Tuning an antibody Fv against ribosomal protein S5

The target is ribosomal protein S5 from Vandammella animalimorsus, possibly a single domain of it.

Target sequence: MGVTTIVQCKGRSYVTNSVGGQRARSTISACMAAARLGKKLLHKDFAGVQRIFDLDLPEHATRWEILSKGGAT

Starting heavy and light chains, each numbered sequentially: VH: EVQLVESGGGLVKPGGSLKLSCAASGFTFSSYPMSWVRQTPEKRLEWVATIYPKGDNTYYPDSVKGRFTISRDNAKNSLYLQMSSLRSEDTAMYYCARLGLYGGKYLLMDYWGQGTSVTVSS VL: EIVLTQSPALMAASPGEKVTITCSVSLSVSLRNLFWYQQKSETSPKPWIYGVSNLASGVPVRFSGSGSGTSYSLTISSMEAEDAATYYCQQNIEDPTTFGGGTKLEIK

Co-folded model of the target and the binder:
């Protein structure tokens, strides 16, 4: 499994944990917050995000894998 | 054999209440998240609620939040949906569904019951 | 809320024909959390394809799934009579999980 992040809802924002010294947020969705983190980490190599269901997470937290173009090979 | 059997549907007037039940067998009920999904007369599928295995995490769409409550009794292998303030748009076949974890990441509604019918009409 | 739009809403195919059903997604930020269900008349839905392209248990190999970004497809390489059903796509990318409107596939 590649690089992952956890997104939590804090107030009206979705906020990632810190990964590689970076953090991201979105007022739109957890998916968008994860995608913004992925863009910060991978720039042009960013290919998207994938939700990973993790039943041990606290309420309203979500886990995401950050997908890369080059890492898929 | 995994089995899910819904009950408690019926005809109710707008503003009324119903409690649906789902009896589970053939698997370790307490290990699985469970959902209610409804199918409208127009055959549209709508997610209604999800409850995690220990019963402590519950999730609802805005359309039912505050009116519907999902719960479970793991000792009785039973899932419930308490519905209140019912509206005509709540008319549907209500399915109980088990959520299985596939590929270590995908939560799939892998078994569905046969459904129980709810009609909300004056 | 993510909207899934299925096309066509209704179609028919002869035995042996290739069938393609599409599901368009209103947001394109996730690549993998898209699912397909089959529902036959008077029965409940069954899982059919998960994670875009993985066949659920017991699904014939003539079925496949593909897609990325905003466009996803379920394909039957050679239509069989038993494939007549309604097919629904589902996204489980973000809450609320939502379903497409369905594609009713009939045998000619």
């Amino acid at each position: 499994m590649g690089v992952t992040t956890i997104v939590q809802c804090k107030g009206r924002s979705y906020v990632t944990n810190s990964v590689g010294g970076q953090r991201a947020r979105s007022t739109i969705s957890a998916c968008m917050a994860a995608a913004r983190l992925g863009k910060k980490l991978l720039h042009k190599d960013f290919a998207g995000v994938q939700r990973i269901f993790d039943l041990d997470l606290p309420e309203h937290a979500t886990r995401w894998e950050i997908l890369s173009k080059g890492g898929a090979t | 054999e995994v089995q899910l059997v819904e009950s408690g549907g019926g005809l109710v007037k707008p503003g009324g209440s119903l409690k649906l039940s789902c009896a589970a067998s053939g698997f370790t009920f307490s290990s699985y998240p469970m959902s209610w999904v409804r199918q409208t007369p127009e055959k549209r599928l709508e997610w209604v609620a999800t409850i995690y295995p220990k019963g402590d995490n519950t999730y609802y769409p805005d359309s039912v939040k505050g009116r519907f409550t999902i719960s479970r009794d793991n000792a009785k292998n039973s899932l419930y949906l308490q519905m209140s303030s019912l509206r005509s748009e709540d008319t549907a076949m209500y399915y109980c569904a088990r959520l299985g974890l596939y590929g270590g990441k995908y939560l799939l509604m892998d078994y569905w019951g046969q459904g129980t019918s709810v009609t909300v009409s004056s | 809320e993510i909207v899934l739009t299925q096309s066509p809403a209704l179609m028919a195919a002869s035995p042996g024909e290739k069938v393609t059903i599409t599901c368009s997604v209103s947001l394109s930020v996730s690549l993998r959390n898209l699912f397909w269900y089959q529902q036959k008349s008077e029965t409940s839905p069954k899982p059919w394809i998960y994670g875009v392209s993985n066949l659920a248990s017991g699904v014939p190999v003539r079925f496949s799934g593909s897609g990325s970004g905003t466009s996803y497809s379920l394909t039957i390489s050679s239509m069989e009579a038993e494939d007549a059903a309604t097919y629904y796509c589902q996204q489980n990318i973000e809450d609320p999980t939502t379903f497409g409107g369905g594609t009713k596939l009939e045998i000619k």

The structures are computed, and the effect of each change is read from those predictions rather than measured.

The first variant is light V29L, and predicted affinity is about the same. Light Val29, in CDR-L1, rests against the target's Cys31 and makes a backbone hydrogen bond with its Val49. Leucine keeps Cys31 and reaches Ala35 in the same helix, but the hydrogen bond is gone. The gain and loss may cancel, and the starting design remains the current lead.

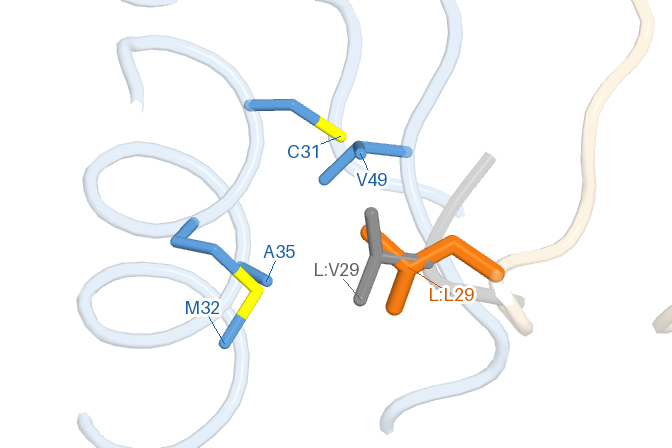
Light V29L beside target Cys31, Met32, Ala35 and Val49, with the old side chain in gray, the new one in orange and the target's residues in blue. Here and below, any dashes link polar atoms that lie close in one sampled model; a bond that most other predictions lack is treated as absent in the text.

With light I93V, computed binding goes down. Light Ile93, in CDR-L3, lies against both Cys31 and Trp64 of the target. Valine, one carbon shorter, retains only Trp64, so it probably fills this hydrophobic spot less completely. Isoleucine stays.

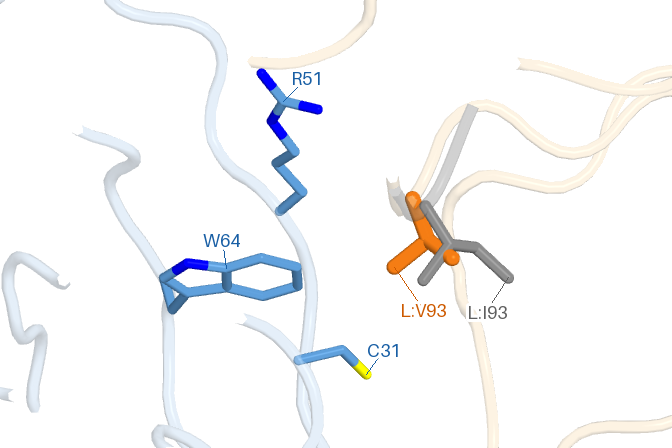
Light I93V with target Cys31, Arg51 and Trp64.

Light I93F puts a larger side chain in the same place, and predicted affinity decreases. Like valine, phenylalanine keeps the target's Trp64 and loses Cys31. Since both a smaller and a larger hydrophobic residue fall short, shape seems to matter here as well as greasiness. The change is dropped.

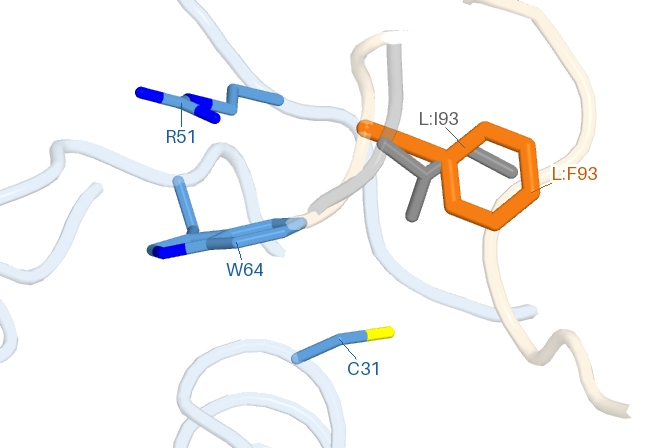
Light I93F with target Cys31, Arg51 and Trp64.

Heavy L101H leaves computed binding essentially level. Heavy Leu101, in CDR-H3, only grazes the target's Phe53, whereas histidine hydrogen bonds to that residue's backbone and leans on Leu55. Elsewhere, light Arg32 picks up target Leu67 and heavy Asn57 loses target Glu59. A new hydrogen bond need not pay off, since both partners must give up water to form it. The current lead is unchanged.

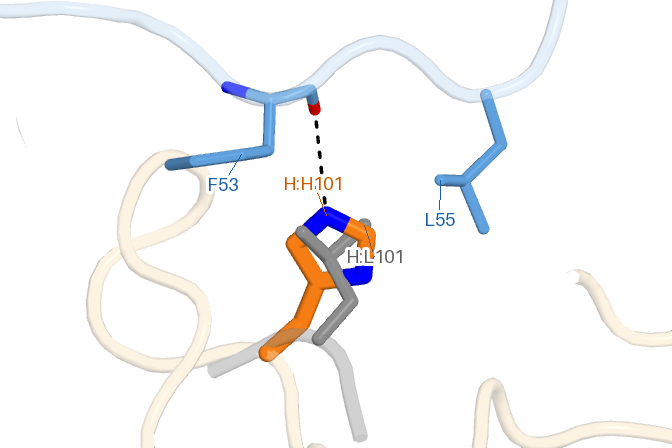
Heavy L101H with target Phe53 and Leu55.

Light N92K is computed to be unfavorable. Light Asn92 sits against the target's Phe53, and lysine does too, so the contacts do not explain the decline. A positive charge may be awkward near the target's Arg51, but that is a guess. Asparagine is kept.

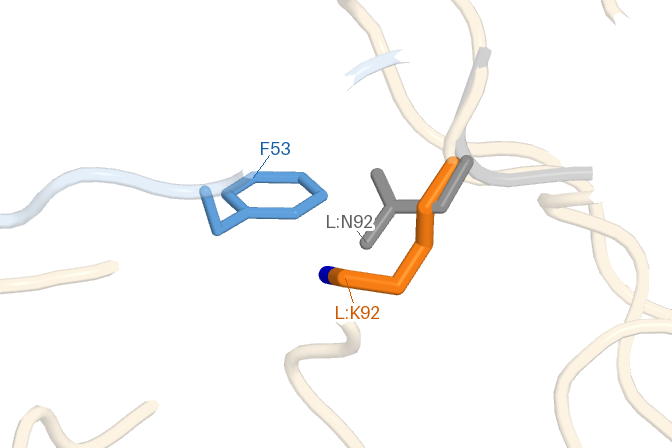
Light N92K with target Phe53.

For heavy L101P, predicted affinity is lower. Leucine's faint contact with the target's Phe53 gives way to no consistent contact at all. That seems too small a loss to be the whole story. Proline restricts the backbone and removes an amide hydrogen, so it may disturb the shape of CDR-H3 in a way histidine does not. It is not carried forward.

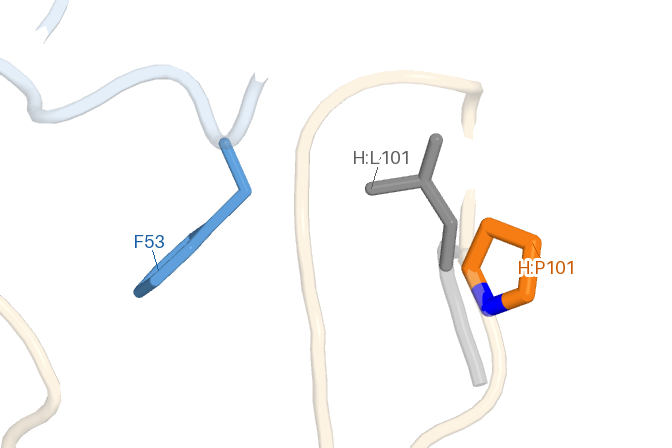
Heavy L101P with target Phe53.

The next variant is heavy K105M + L107W, and computed binding goes down sharply. In the current lead, heavy Lys105 lies along the target's Ile52, makes a backbone hydrogen bond with Phe53 and forms a salt bridge with Glu65. Methionine gives up all of this and touches Gln50 instead. Tryptophan preserves heavy Leu107's contact with target Phe53, adding a hydrogen bond to its backbone and a contact with Leu55.

Neighboring contacts shift too, and heavy Asn57 leaves target Glu59. Losing the lysine's interactions is the likeliest cause, though a bulky tryptophan could also displace the loop, and this variant cannot separate the two. Both changes are discarded.

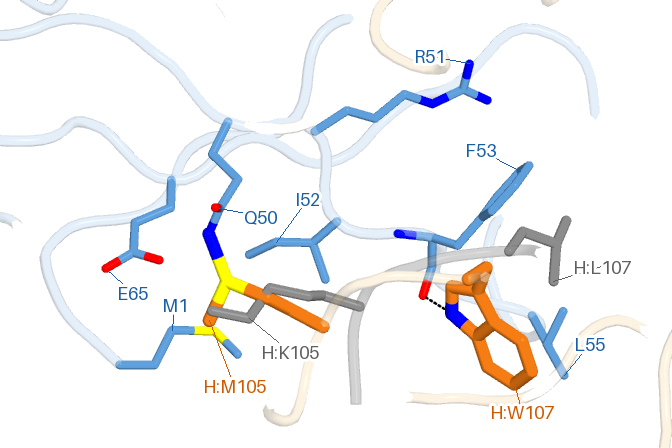
Heavy K105M + L107W with target Met1, Gln50, Arg51, Ile52, Phe53, Leu55 and Glu65.

With heavy N57L + Y106L, predicted affinity increases. At heavy position 57, in CDR-H2, leucine lies against the target's Glu59 much as asparagine did. At heavy position 106, tyrosine's hydrogen bond to target Gln50 is replaced by a glancing leucine contact.

The visible gains are in the light chain, where Val29 meets target Phe46 and Gly48, and Ser30 forms a backbone hydrogen bond with target Val49. The Fv may be settling more comfortably along that strand, but neither change can be credited alone. This variant becomes the current lead.

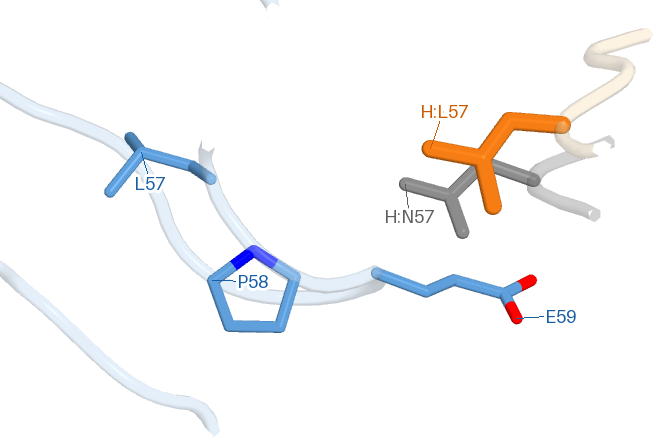
Heavy N57L with target Leu57, Pro58 and Glu59.

Light I93E follows, and predicted affinity is much lower. In the current lead, light Ile93 touches the target's Cys31, Val49 and Trp64. Glutamate keeps Trp64 but turns to Gln50 and Arg51, hydrogen bonding to the backbone of the latter. CDR-L1 also shifts: light Leu27 loses target Cys31, and light Val29 trades Ala35 and Phe46 for Cys31. Placing a charge in a largely hydrophobic spot probably costs more than the hydrogen bond returns, so isoleucine stays.

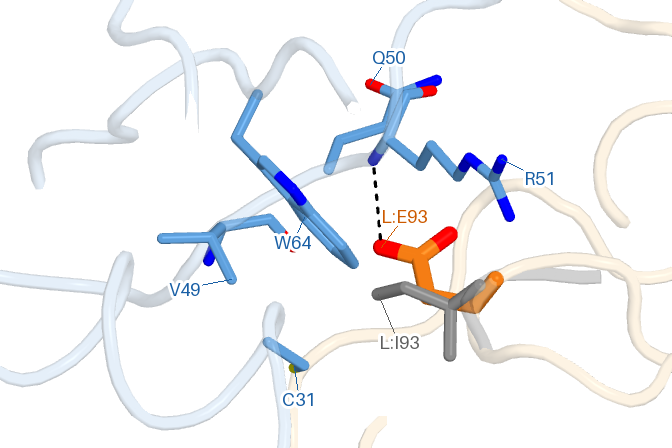
Light I93E with target Cys31, Val49, Gln50, Arg51 and Trp64.

With heavy L57R, computed binding goes up. Where leucine touched only the target's Glu59, arginine also lies against Pro58 and hydrogen bonds to the backbone of target Leu57. Nearby, heavy Pro53 gains target Leu55, while light Leu27 loses target Cys31.

Arginine's long stem and hydrogen-bonding tip appear well suited to this target loop. Its charge may also complement the acidic surroundings, although no salt bridge with Glu59 is seen. The current lead now carries heavy Arg57 and Leu106.

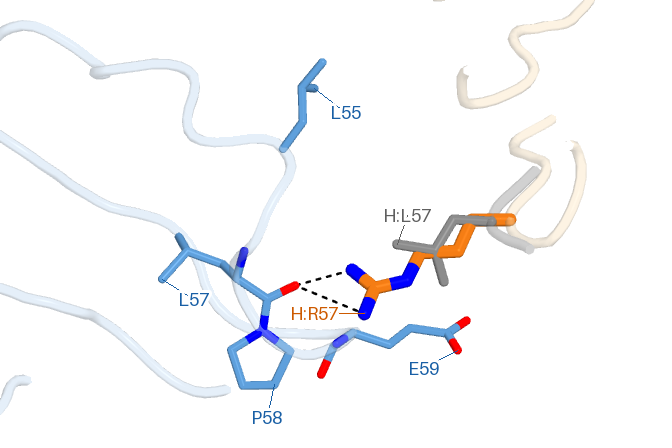
Heavy L57R with target Leu55, Leu57, Pro58 and Glu59.

Light V29F + N33P is computed to be strongly unfavorable. Phenylalanine keeps valine's contacts with the target's Ala35, Phe46 and Gly48 and adds Cys31. Proline still touches target Arg51 but lacks the hydrogen bond that light Asn33 made to its backbone.

Light Arg32 and Ile93 form their own backbone hydrogen bonds with Arg51, while light Ile93 and Glu94 lose target Cys31 and heavy Pro53 loses target Leu55. The ring may crowd its neighbors, the proline may distort CDR-L1, or both. Neither change is kept.

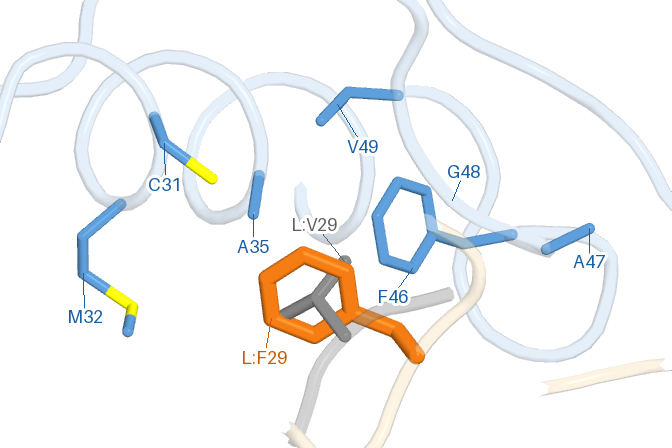
Light V29F with target Cys31, Met32, Ala35, Phe46, Ala47, Gly48 and Val49.

For light L31F, predicted affinity is higher. Light Leu31 began with a backbone hydrogen bond to the target's Val49 and a contact with Leu67, but in the current lead it only brushes Val49, and phenylalanine does no more. Meanwhile, target Cys31 regains light Leu27 and loses light Ile93. These contacts offer no clear explanation, though the ring might help position CDR-L1. Light Phe31 joins the current lead.

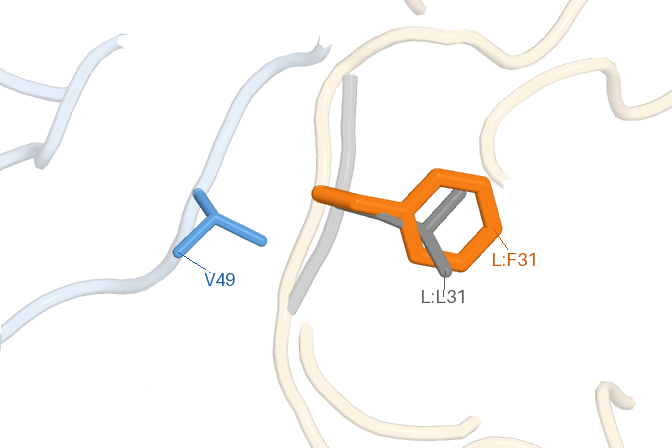
Light L31F with target Val49.

With heavy L106K + light F31W, predicted affinity decreases steeply. Heavy Leu106 by now rests against the target's Gln50, and lysine hydrogen bonds to it instead. Tryptophan, like phenylalanine, hardly reaches target Val49. Around them, light Leu27 loses target Cys31, light Val29 loses Phe46 and light Arg32 loses Leu67, although light Ile93 recovers Cys31.

CDR-L1 appears to sit less snugly, and either the new charge or the larger ring could be responsible. The current lead stands.

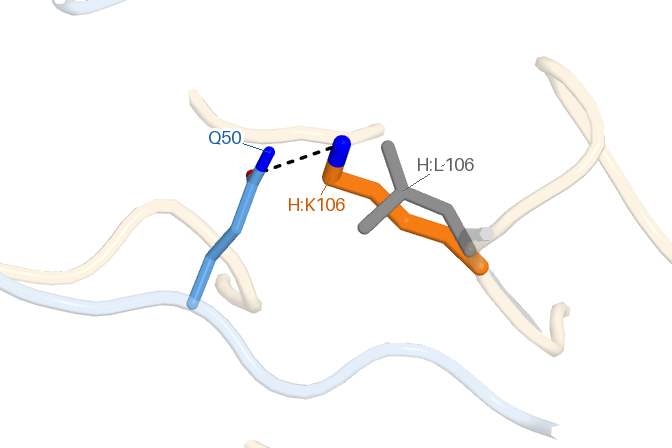
Heavy L106K with target Gln50.

Light V29I makes little difference to computed binding. Valine and isoleucine both touch the target's Ala35 and Phe46, and the extra carbon finds no new partner. Together with the earlier leucine, this suggests that the site accepts several aliphatic side chains about equally. Valine stays.

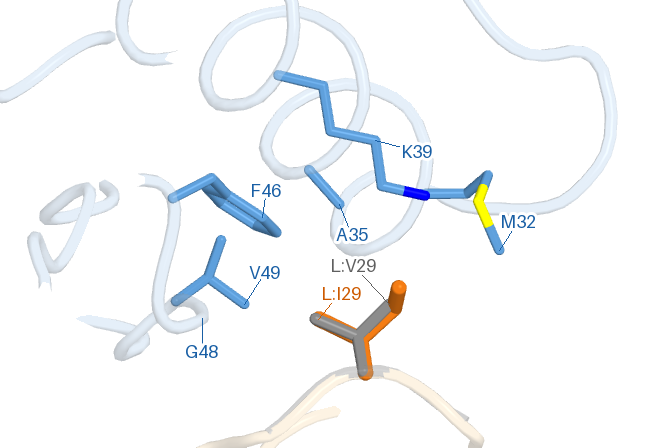
Light V29I with target Met32, Ala35, Lys39, Phe46, Gly48 and Val49.

Predicted affinity holds roughly steady with heavy L101W. In place of leucine's marginal contact with the target's Phe53, tryptophan hydrogen bonds to the Phe53 backbone and lies against Leu55. Histidine did the same with the same result, so this position seems to have room for a ring without gaining from one. The current lead keeps leucine.

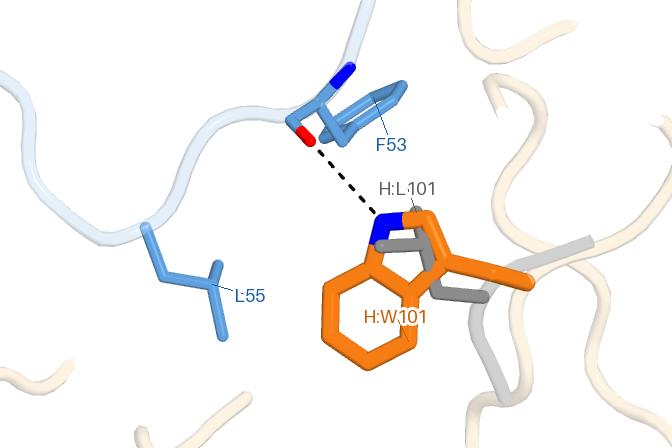
Heavy L101W with target Phe53 and Leu55.

Heavy Y52V is computed to be unfavorable. Heavy Tyr52, in CDR-H2, lies against the target's Leu55, which the shorter valine scarcely reaches. Heavy Pro33 also loses Leu55, and heavy Arg57 loses target Pro58. The tyrosine ring probably both covers Leu55 and helps hold its neighbors against this loop, and it is retained.

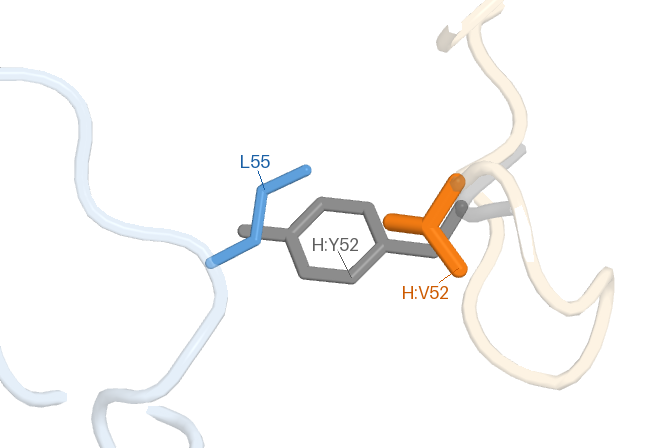
Heavy Y52V with target Leu55.

Light I93F is tried again, now in the current lead, and computed binding goes down by a wide margin. Here light Ile93 touches the target's Gln50, Arg51 and Trp64. Phenylalanine keeps Trp64 but exchanges the others for Cys31, while light Val29 loses target Phe46 and light Glu94 loses target Cys31. Reaching Cys31 is evidently not enough, and the rigid ring seems to fit poorly in both backgrounds. Isoleucine remains.

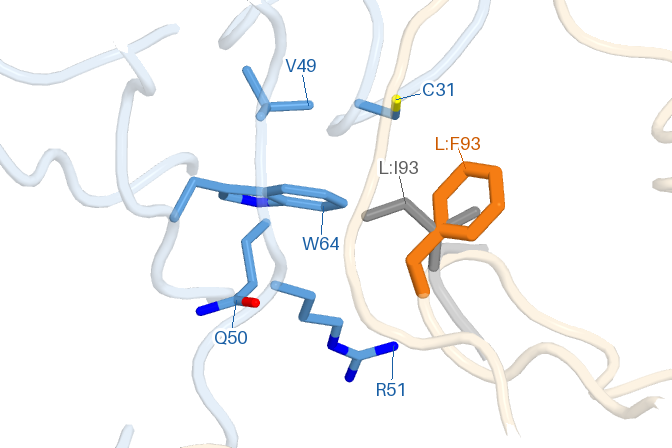
Light I93F with target Cys31, Val49, Gln50, Arg51 and Trp64.

The best design overall carries heavy N57R + heavy Y106L + light L31F. Its predicted affinity is far higher than that of the starting design, and its interface is modelled with confidence.

Final sequences: VH: EVQLVESGGGLVKPGGSLKLSCAASGFTFSSYPMSWVRQTPEKRLEWVATIYPKGDRTYYPDSVKGRFTISRDNAKNSLYLQMSSLRSEDTAMYYCARLGLYGGKLLLMDYWGQGTSVTVSS VL: EIVLTQSPALMAASPGEKVTITCSVSLSVSFRNLFWYQQKSETSPKPWIYGVSNLASGVPVRFSGSGSGTSYSLTISSMEAEDAATYYCQQNIEDPTTFGGGTKLEIK

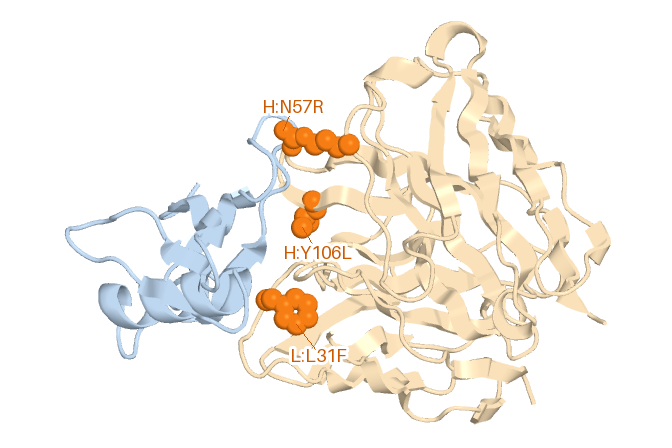
The whole final complex, with the target in pale blue, the binder in pale orange and the side chains that differ from the start as orange spheres.

The predictions favor a binder that follows the target from Val49 to Phe53 with backbone hydrogen bonds, supplied here by light Ser30, light Asn33 and heavy Lys105. Salt bridges accompany them, from heavy Lys105 to target Glu65 and from light Asp95 to target Arg51. Heavy Leu107 and light Asn92 cover target Phe53.

For the target loop from Leu55 to Glu59, the predictions favor a ring at heavy position 52 and the long, hydrogen-bonding arginine at heavy position 57. Against target Trp64, they prefer isoleucine at light position 93 to smaller, aromatic or acidic replacements. Light position 29 accepts valine, leucine or isoleucine beside the target's helix. Phenylalanine is favored over leucine at light position 31 for reasons that remain unclear, and leucine at heavy position 106 is supported only as part of a pair.

The changes to avoid, according to the predictions, are proline at heavy position 101, lysine at light position 92 and valine at heavy position 52. Heavy K105M + L107W, light V29F + N33P and heavy L106K + light F31W are strongly disfavored as pairs, with the individual blame unresolved. Extra bulk or an extra hydrogen bond is no guarantee of higher predicted affinity, especially when the surrounding contacts are lost in the exchange.